How can a small protein grip a surface where greasy side chains lie among charged and polar ones, and where exposed backbone needs hydrogen-bond partners? That is the problem posed by this site on small ubiquitin-related modifier 2-like, from Aphidini.

The target sequence is: MAGNKGDAPEHINLKVLSPDNNVINFKMRIHTPFKKLMNAYCGRTGMDKTTTRFRYDGERFNETDTPYSTRMKEGDTIEVYLEQTGGCFYFNDY

The starting design, a 91-residue minibinder, is: SEEELYEFTEEEIEKMAKKAYEVIKKYKPVDLETVKKILREGIRENYEIYRRMMERLKKLKGEERRKYLQLIMMSAVHGIAIKVLGNKAEV

Modelled complex:
């Protein structure tokens, strides 16, 4: 898609909630593919991308999806899960 | 109390610190000894969280124990990374 007509591109702030209940706040353009967010998250946390799963409202989404295509809103949360054994782990899961 | 806390071995500390070092060095200059210092400090500052995790670890066996230990160590690495790099990113 060509650039904007002199306006700054729209941005959104999303929370990425880890399995250990840590949150990283990501700022991204609404048309940026989630591949960039997923790669950045794994890079900053040391999580293995091949075993890491990302969900929004309980549903997986594609790396090619964007905040715009998924209709995410400012301050929404993306949840991260580990899929090595088909489950997830949390600190406070007692 | 601290007497009930399972203490990480030096080998476990080294593994966690090395993993955190590999993550952090992509973004900021850092040395492994500084990362170790931050790690030990973080464990002390979050005593109750680690105590509860270690108590749960003692009750687990086999595959569940291995996965939970992996989660504990991953959590420590994430904690250091967030403390040094911050909890905000831009893409």

All structures and outcomes here are computed predictions, and none comes from an experiment.

At the start, the binder's fourth helix lies against target Asp20, Asn22, Ile24, Thr45 and Met47, while its short terminal strand pairs with the backbone of target Asn25 and Lys27. Each round makes replacements in the best design so far and is compared with it.

What happens when glutamate 63, in the binder's fourth helix and without a steady target partner, is changed to glutamine?

Result: Predicted affinity is about the same, and the replacement is not kept. Gln63 only grazes target Gly87 and Cys88, so the charge here seems to matter little.

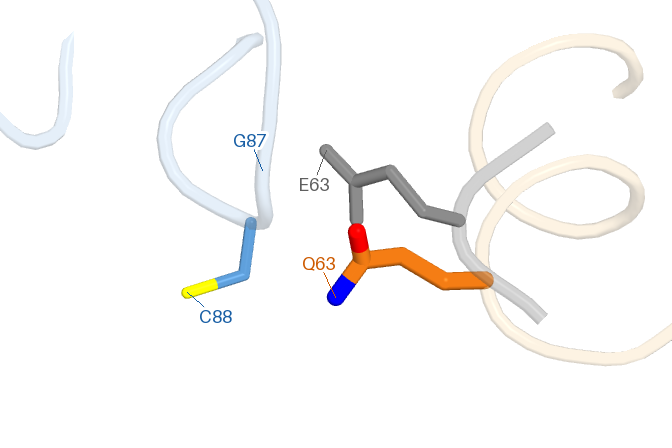
Glutamate 63 to glutamine near target Gly87 and Cys88, with the old binder overlaid on the new pose, the old side chain gray, the new orange and target residues blue. Throughout, dashed lines are the polar contacts of just the one model drawn; the discussion ignores those that don't recur across predictions.

Binder Glu90, in the terminal strand, rests against target Lys27. What does glutamate 90 to phenylalanine do?

Result: The variant is predicted to bind worse, and it cannot be placed reliably on the target. Losing a negative charge beside the lysine is a plausible cause.

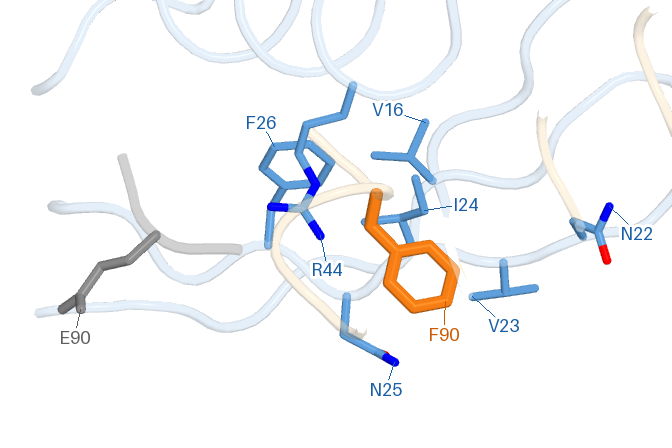
Glutamate 90 to phenylalanine, overlaid on the earlier pose near target Ile24, Asn25 and Phe26.

In the fourth helix, binder His78 hydrogen-bonds to target Asp20 and the Thr45 backbone and touches Thr45 and Met47. The binder's last residue, Val91, nestles among target Phe26, Met28, Lys36 and Leu37 and pairs with the Lys27 backbone. What follows from histidine 78 to valine with valine 91 to alanine?

Result: The predicted loss is large, with no dependable pose. Alanine may underfill the hollow around target Phe26, but the two effects cannot be separated.

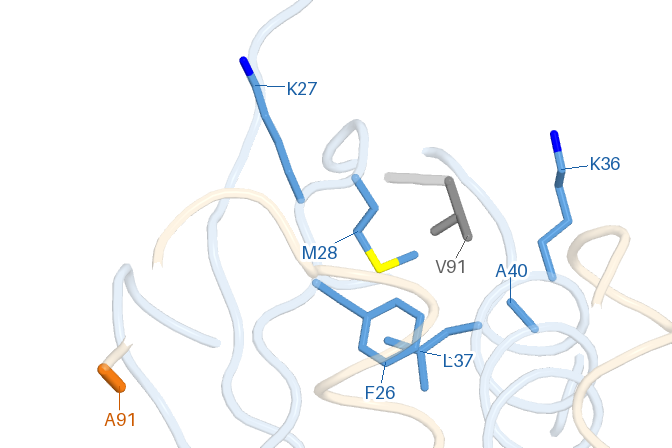
Valine 91 to alanine, overlaid on the earlier pose near target Phe26, Met28, Lys36 and Leu37.

Binder Tyr68, in the fourth helix, has no consistent target contact. How does tyrosine 68 to histidine fare?

Result: Expected affinity is essentially unchanged, so the starting design stays. His68 meets target Phe89, and binder Leu71 and His78 find extra partners, but added contact need not mean a better interface.

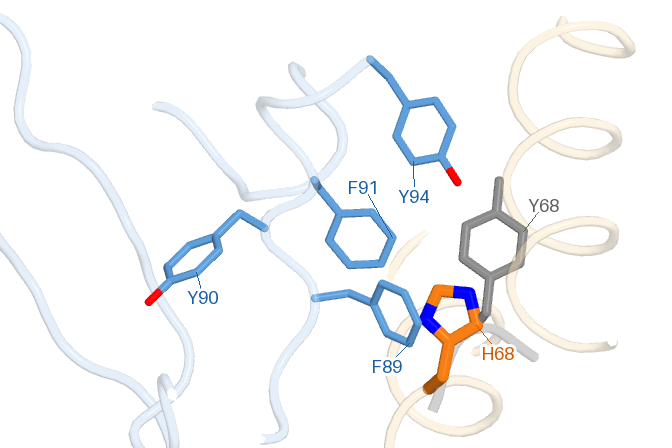
Tyrosine 68 to histidine beside target Phe89, Tyr90, Phe91 and Tyr94.

What about histidine 78 to isoleucine, replacing the binder ring that hydrogen-bonds to target Asp20 and the Thr45 backbone?

Result: This is expected to enhance affinity greatly, and it is carried forward. Ile78 fits against target Asn22, Thr45 and Met47. Binder Lys26 gains a hydrogen bond to the target Gly43 backbone, while binder Leu71 and Met74 reach target Phe91 and Pro19, respectively. Well-fitted nonpolar bulk appears to be worth more here than the histidine's hydrogen bonds, which must compete with water.

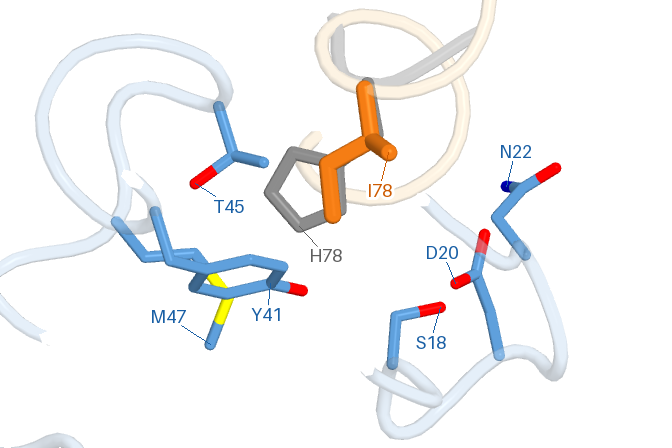
Histidine 78 to isoleucine among target Asp20, Asn22, Thr45 and Met47.

Binder Glu90 touches target Lys27, and binder Val91 lies against target Phe26, Met28 and Lys36. What comes of glutamate 90 to aspartate with valine 91 to alanine?

Result: The modelled interface deteriorates sharply, leaving the pose uncertain. The charge is preserved, so lost reach or packing is the likelier cause, though neither replacement is tested alone.

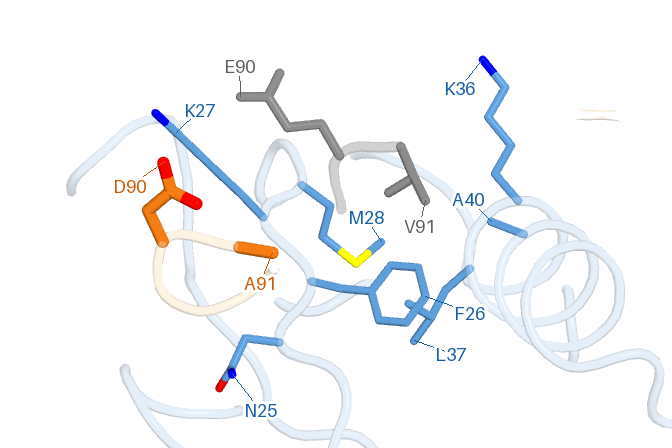
Glutamate 90 to aspartate and valine 91 to alanine, overlaid on the earlier pose near target Phe26, Lys27 and Met28.

In the binder's fourth helix, Tyr68 now contacts target Phe91, and Val77 brushes target Thr45. How do tyrosine 68 to phenylalanine and valine 77 to asparagine perform together?

Result: They are expected to reduce affinity. Phe68 lies against target Phe89 and Tyr94, Asn77 still only brushes Thr45, and binder Lys26 loses its hydrogen bond. Asparagine's poor fit to helices may contribute.

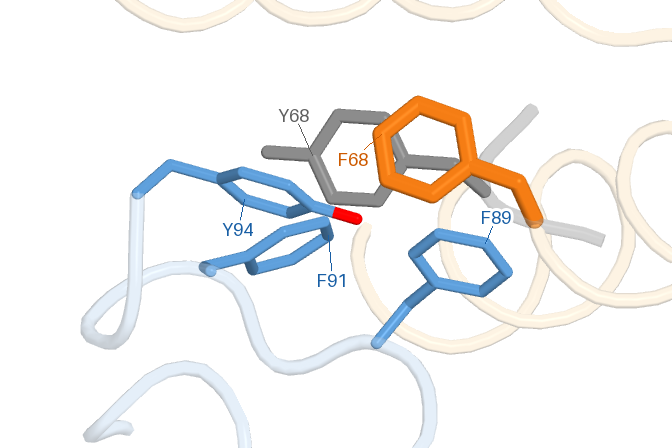
Tyrosine 68 to phenylalanine beside target Phe89, Phe91 and Tyr94.

Binder Ile78 sits against target Asn22, Thr45 and Met47. What is the effect of isoleucine 78 to lysine?

Result: The design is predicted to bind far worse, and no trustworthy pose emerges. This snug spot probably cannot repay the cost of stripping water from a charged amine.

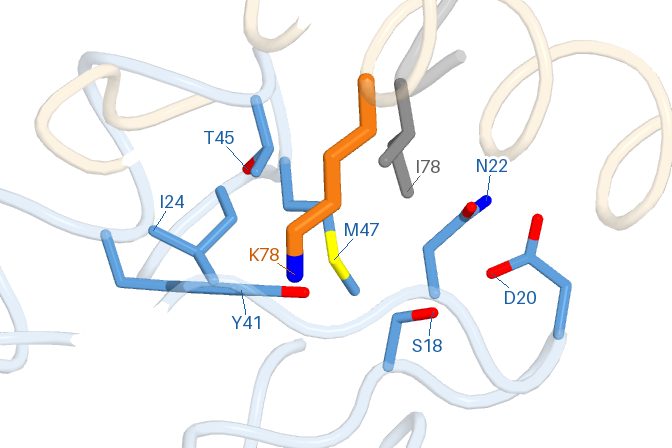
Isoleucine 78 to lysine, overlaid on the earlier pose near target Asn22, Thr45 and Met47.

Binder Lys67, in the fourth helix, leans on target Phe89, while binder Val77 skims target Thr45. What if lysine 67 to leucine accompanies valine 77 to asparagine?

Result: There is a predicted loss. Leu67 contacts target Leu82 and Gln84, binder Ile78 leaves target Met47, and binder Lys26 again loses its hydrogen bond. Both rounds containing Asn77 fare worse, which casts suspicion on it without isolating it.

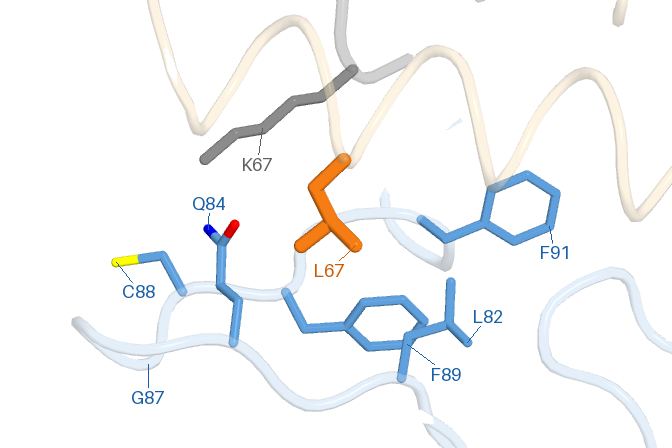
Lysine 67 to leucine near target Leu82, Gln84 and Phe89.

Binder Asn87, in the loop before the strand, hydrogen-bonds through its backbone to target Asn25, and binder Val91 meets target Phe26, Met28 and Lys36. What do asparagine 87 to leucine and valine 91 to isoleucine bring?

Result: Predicted affinity falls steeply, and the pose is unresolved. Asparagine may support a turn that leucine adopts less easily, or isoleucine may crowd the terminal site.

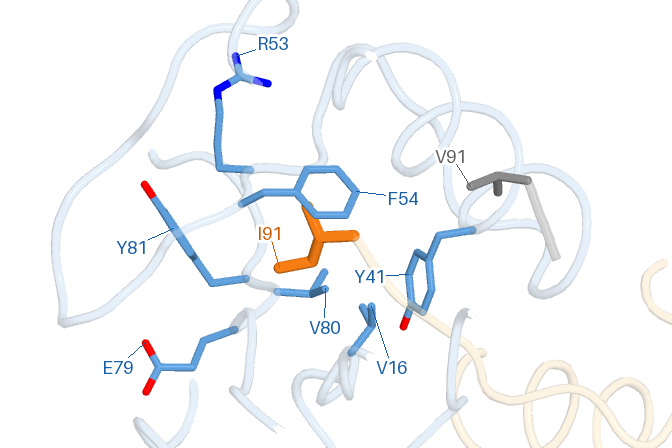
Valine 91 to isoleucine, overlaid on the earlier pose, with target Val16, Tyr41, Phe54 and Tyr81.

Binder Ile82, in the fourth helix, covers target Asn22 and Ile24, and binder Glu90 adjoins target Lys27. Where does isoleucine 82 to valine with glutamate 90 to glycine lead?

Result: It leads to a large predicted loss, without a reliable placement. Valine offers less packing surface and glycine tends to loosen strands, so either could be responsible.

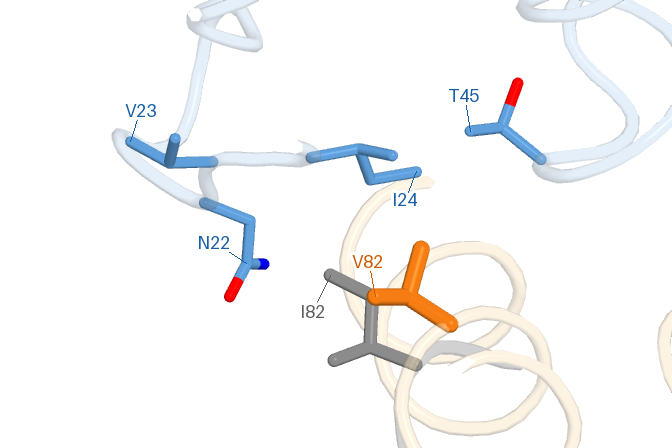
Isoleucine 82 to valine, overlaid on the earlier pose near target Asn22 and Ile24.

Tyr27, in the binder's first helix, touches target Arg44, while Met53, in its third, lacks a steady partner. What happens with tyrosine 27 to phenylalanine and methionine 53 to arginine?

Result: The modelled interface improves, and both replacements are kept. Phe27 rests on target Gly43 and Arg44, and Arg53 on target Phe91, although binder Lys26 loses its hydrogen bond. Arginine's flat end often lies well against aromatic rings, which may help at both sites, but neither replacement can take sole credit.

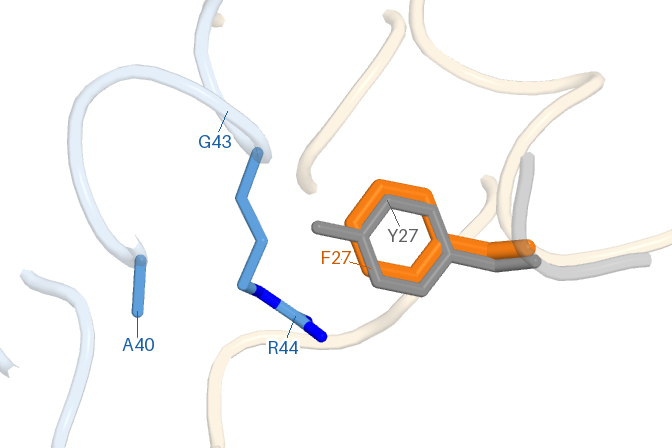
Tyrosine 27 to phenylalanine beside target Ala40, Gly43 and Arg44.

Binder Leu71, in the fourth helix, contacts target Phe89 and Phe91. How does the design respond to leucine 71 to glutamate?

Result: It is predicted to bind much worse. The pose shifts, Glu71 lies against target Leu82, and binder Arg53 parts from target Phe91. A carboxylate is probably a poor substitute for leucine against these rings.

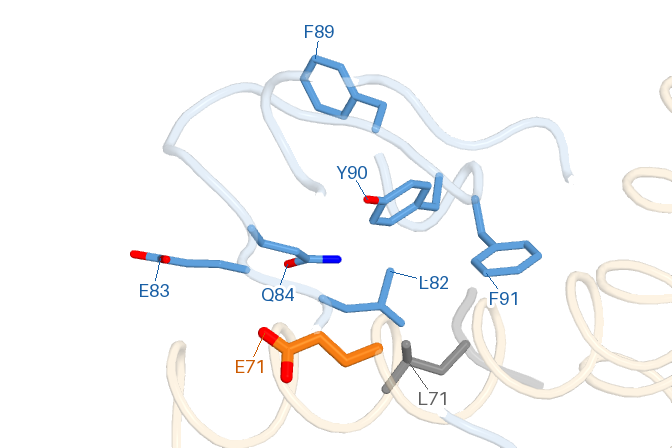
Leucine 71 to glutamate near target Leu82, Phe89 and Phe91.

Binder Val23, in the first helix, meets target Arg44 and Thr45, and binder Arg53 meets target Phe91. What of valine 23 to aspartate with arginine 53 to leucine?

Result: The pair is expected to reduce affinity greatly. Asp23 scarcely reaches target Thr45 and Gly46, whereas Leu53 still touches Phe91. That suggests lost packing at position 23, though Leu53 may share the blame.

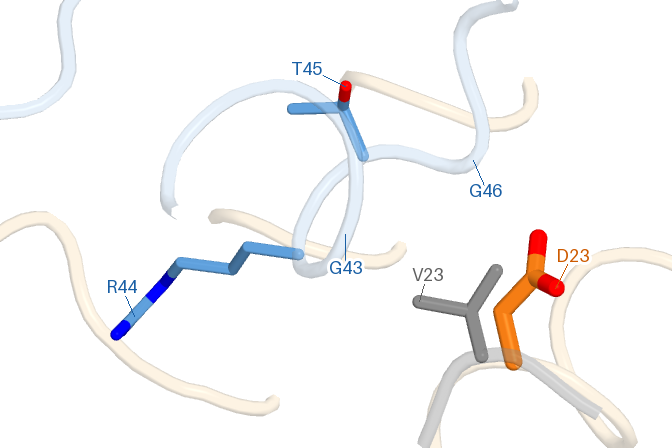
Valine 23 to aspartate beside target Arg44, Thr45 and Gly46.

Binder Asn46 lies in a loop, with no lasting target contact. What does asparagine 46 to arginine do?

Result: The modelled interface deteriorates. Arg46 finds no steady partner either, while binder Lys19 loses its hydrogen bond and packing with target Gly46. The effect may be indirect, as local contacts do not explain it.

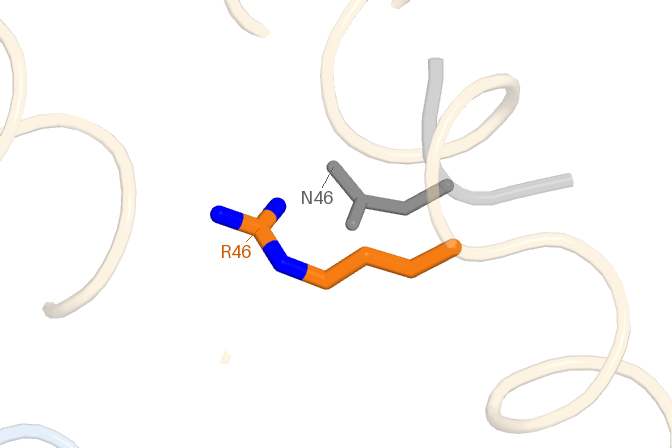
Asparagine 46 to arginine, with no target residue close enough to draw.

Binder Ile78 contacts target Asn22, Thr45 and Met47, and the backbone of binder Lys88, in the strand, hydrogen-bonds to target Arg44. How does isoleucine 78 to proline with lysine 88 to glutamate turn out?

Result: The outcome is a predicted loss. Pro78 touches target Ser18, Thr45 and Met47, while Glu88 only grazes target Ile24, Asn25 and Arg44. Proline may distort the helix, and the missing hydrogen bond may add to the cost.

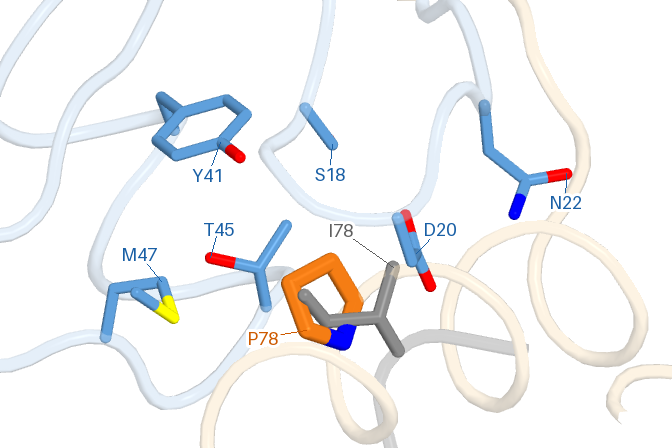
Isoleucine 78 to proline among target Ser18, Asn22, Thr45 and Met47.

Binder Ser75, in the fourth helix, hydrogen-bonds to target Asp20 and touches target Phe91. What follows from serine 75 to asparagine?

Result: The variant is predicted to bind far worse, with no convincing pose. Asparagine can also donate hydrogen bonds, so its larger size or different geometry is the likely obstacle.

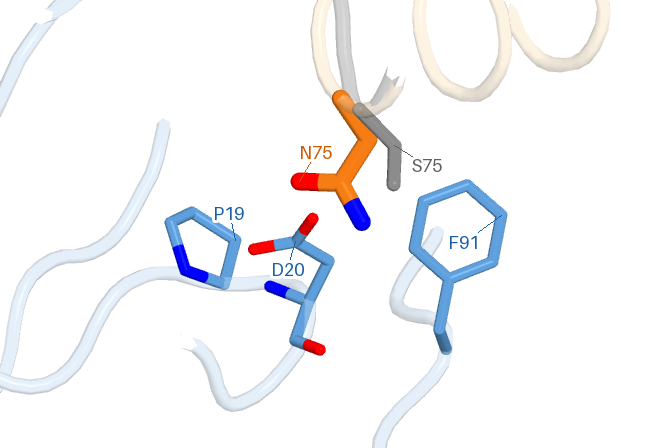
Serine 75 to asparagine, overlaid on the earlier pose near target Pro19, Asp20 and Phe91.

In the strand, binder Ala89 pairs with the backbone of target Asn25 and Lys27 and touches target Phe26 and Arg44. What about alanine 89 to threonine?

Result: This is expected to reduce affinity. Thr89 keeps the same partners, so the contacts leave the loss unexplained.

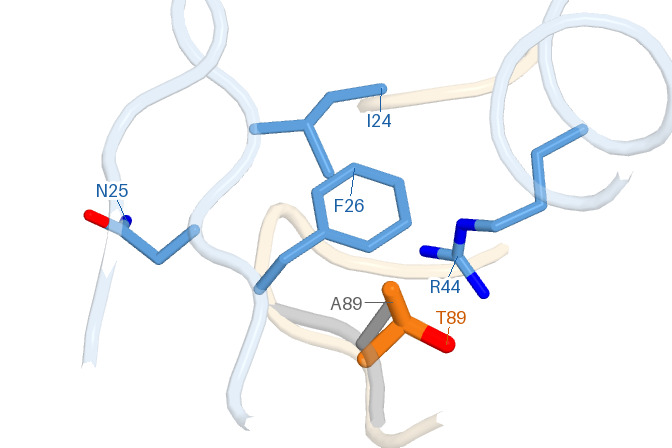
Alanine 89 to threonine beside target Asn25, Phe26 and Arg44.

The best design overall combines histidine 78 to isoleucine, tyrosine 27 to phenylalanine and methionine 53 to arginine. Its interface is confidently modelled, and it is predicted to bind far better than the start.

Its sequence is: SEEELYEFTEEEIEKMAKKAYEVIKKFKPVDLETVKKILREGIRENYEIYRRRMERLKKLKGEERRKYLQLIMMSAVIGIAIKVLGNKAEV

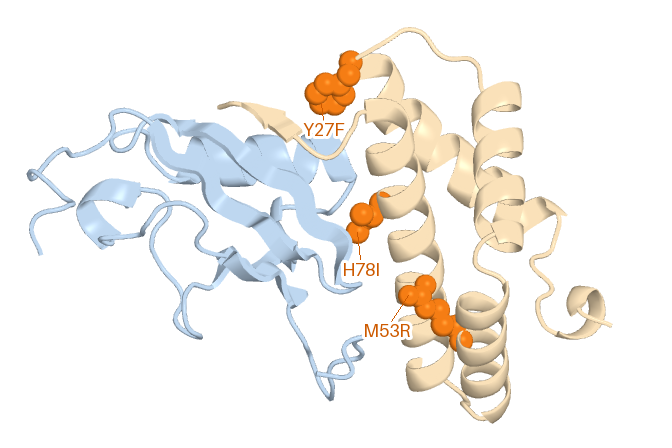
The final complex, with the target pale blue, the binder pale orange and side chains that differ from the start as orange spheres.

What does this target want from a binder?

The predictions favor a helix with a largely nonpolar face: Ile78 against target Asn22, Thr45 and Met47, Ile82 against target Ile24, and Leu71 against target Phe89 and Phe91, with a small Ser75 bonding to target Asp20. They also favor a strand paired with target Asn25 and Lys27, carrying a small Ala89 and a glutamate at 90, and ending in Val91 beside target Phe26 and Met28. On the flanks, binder Val23 packs beside target Arg44, and binder Phe27 and Arg53 are favored as a pair.

The predictions argue against lysine at binder position 78, glutamate at 71, phenylalanine at 90, arginine at 46 and extra bulk at 75 or 89. Aspartate at 23, asparagine at 77, proline at 78 and resizing Val91 also look unfavorable, though that evidence comes only from paired replacements.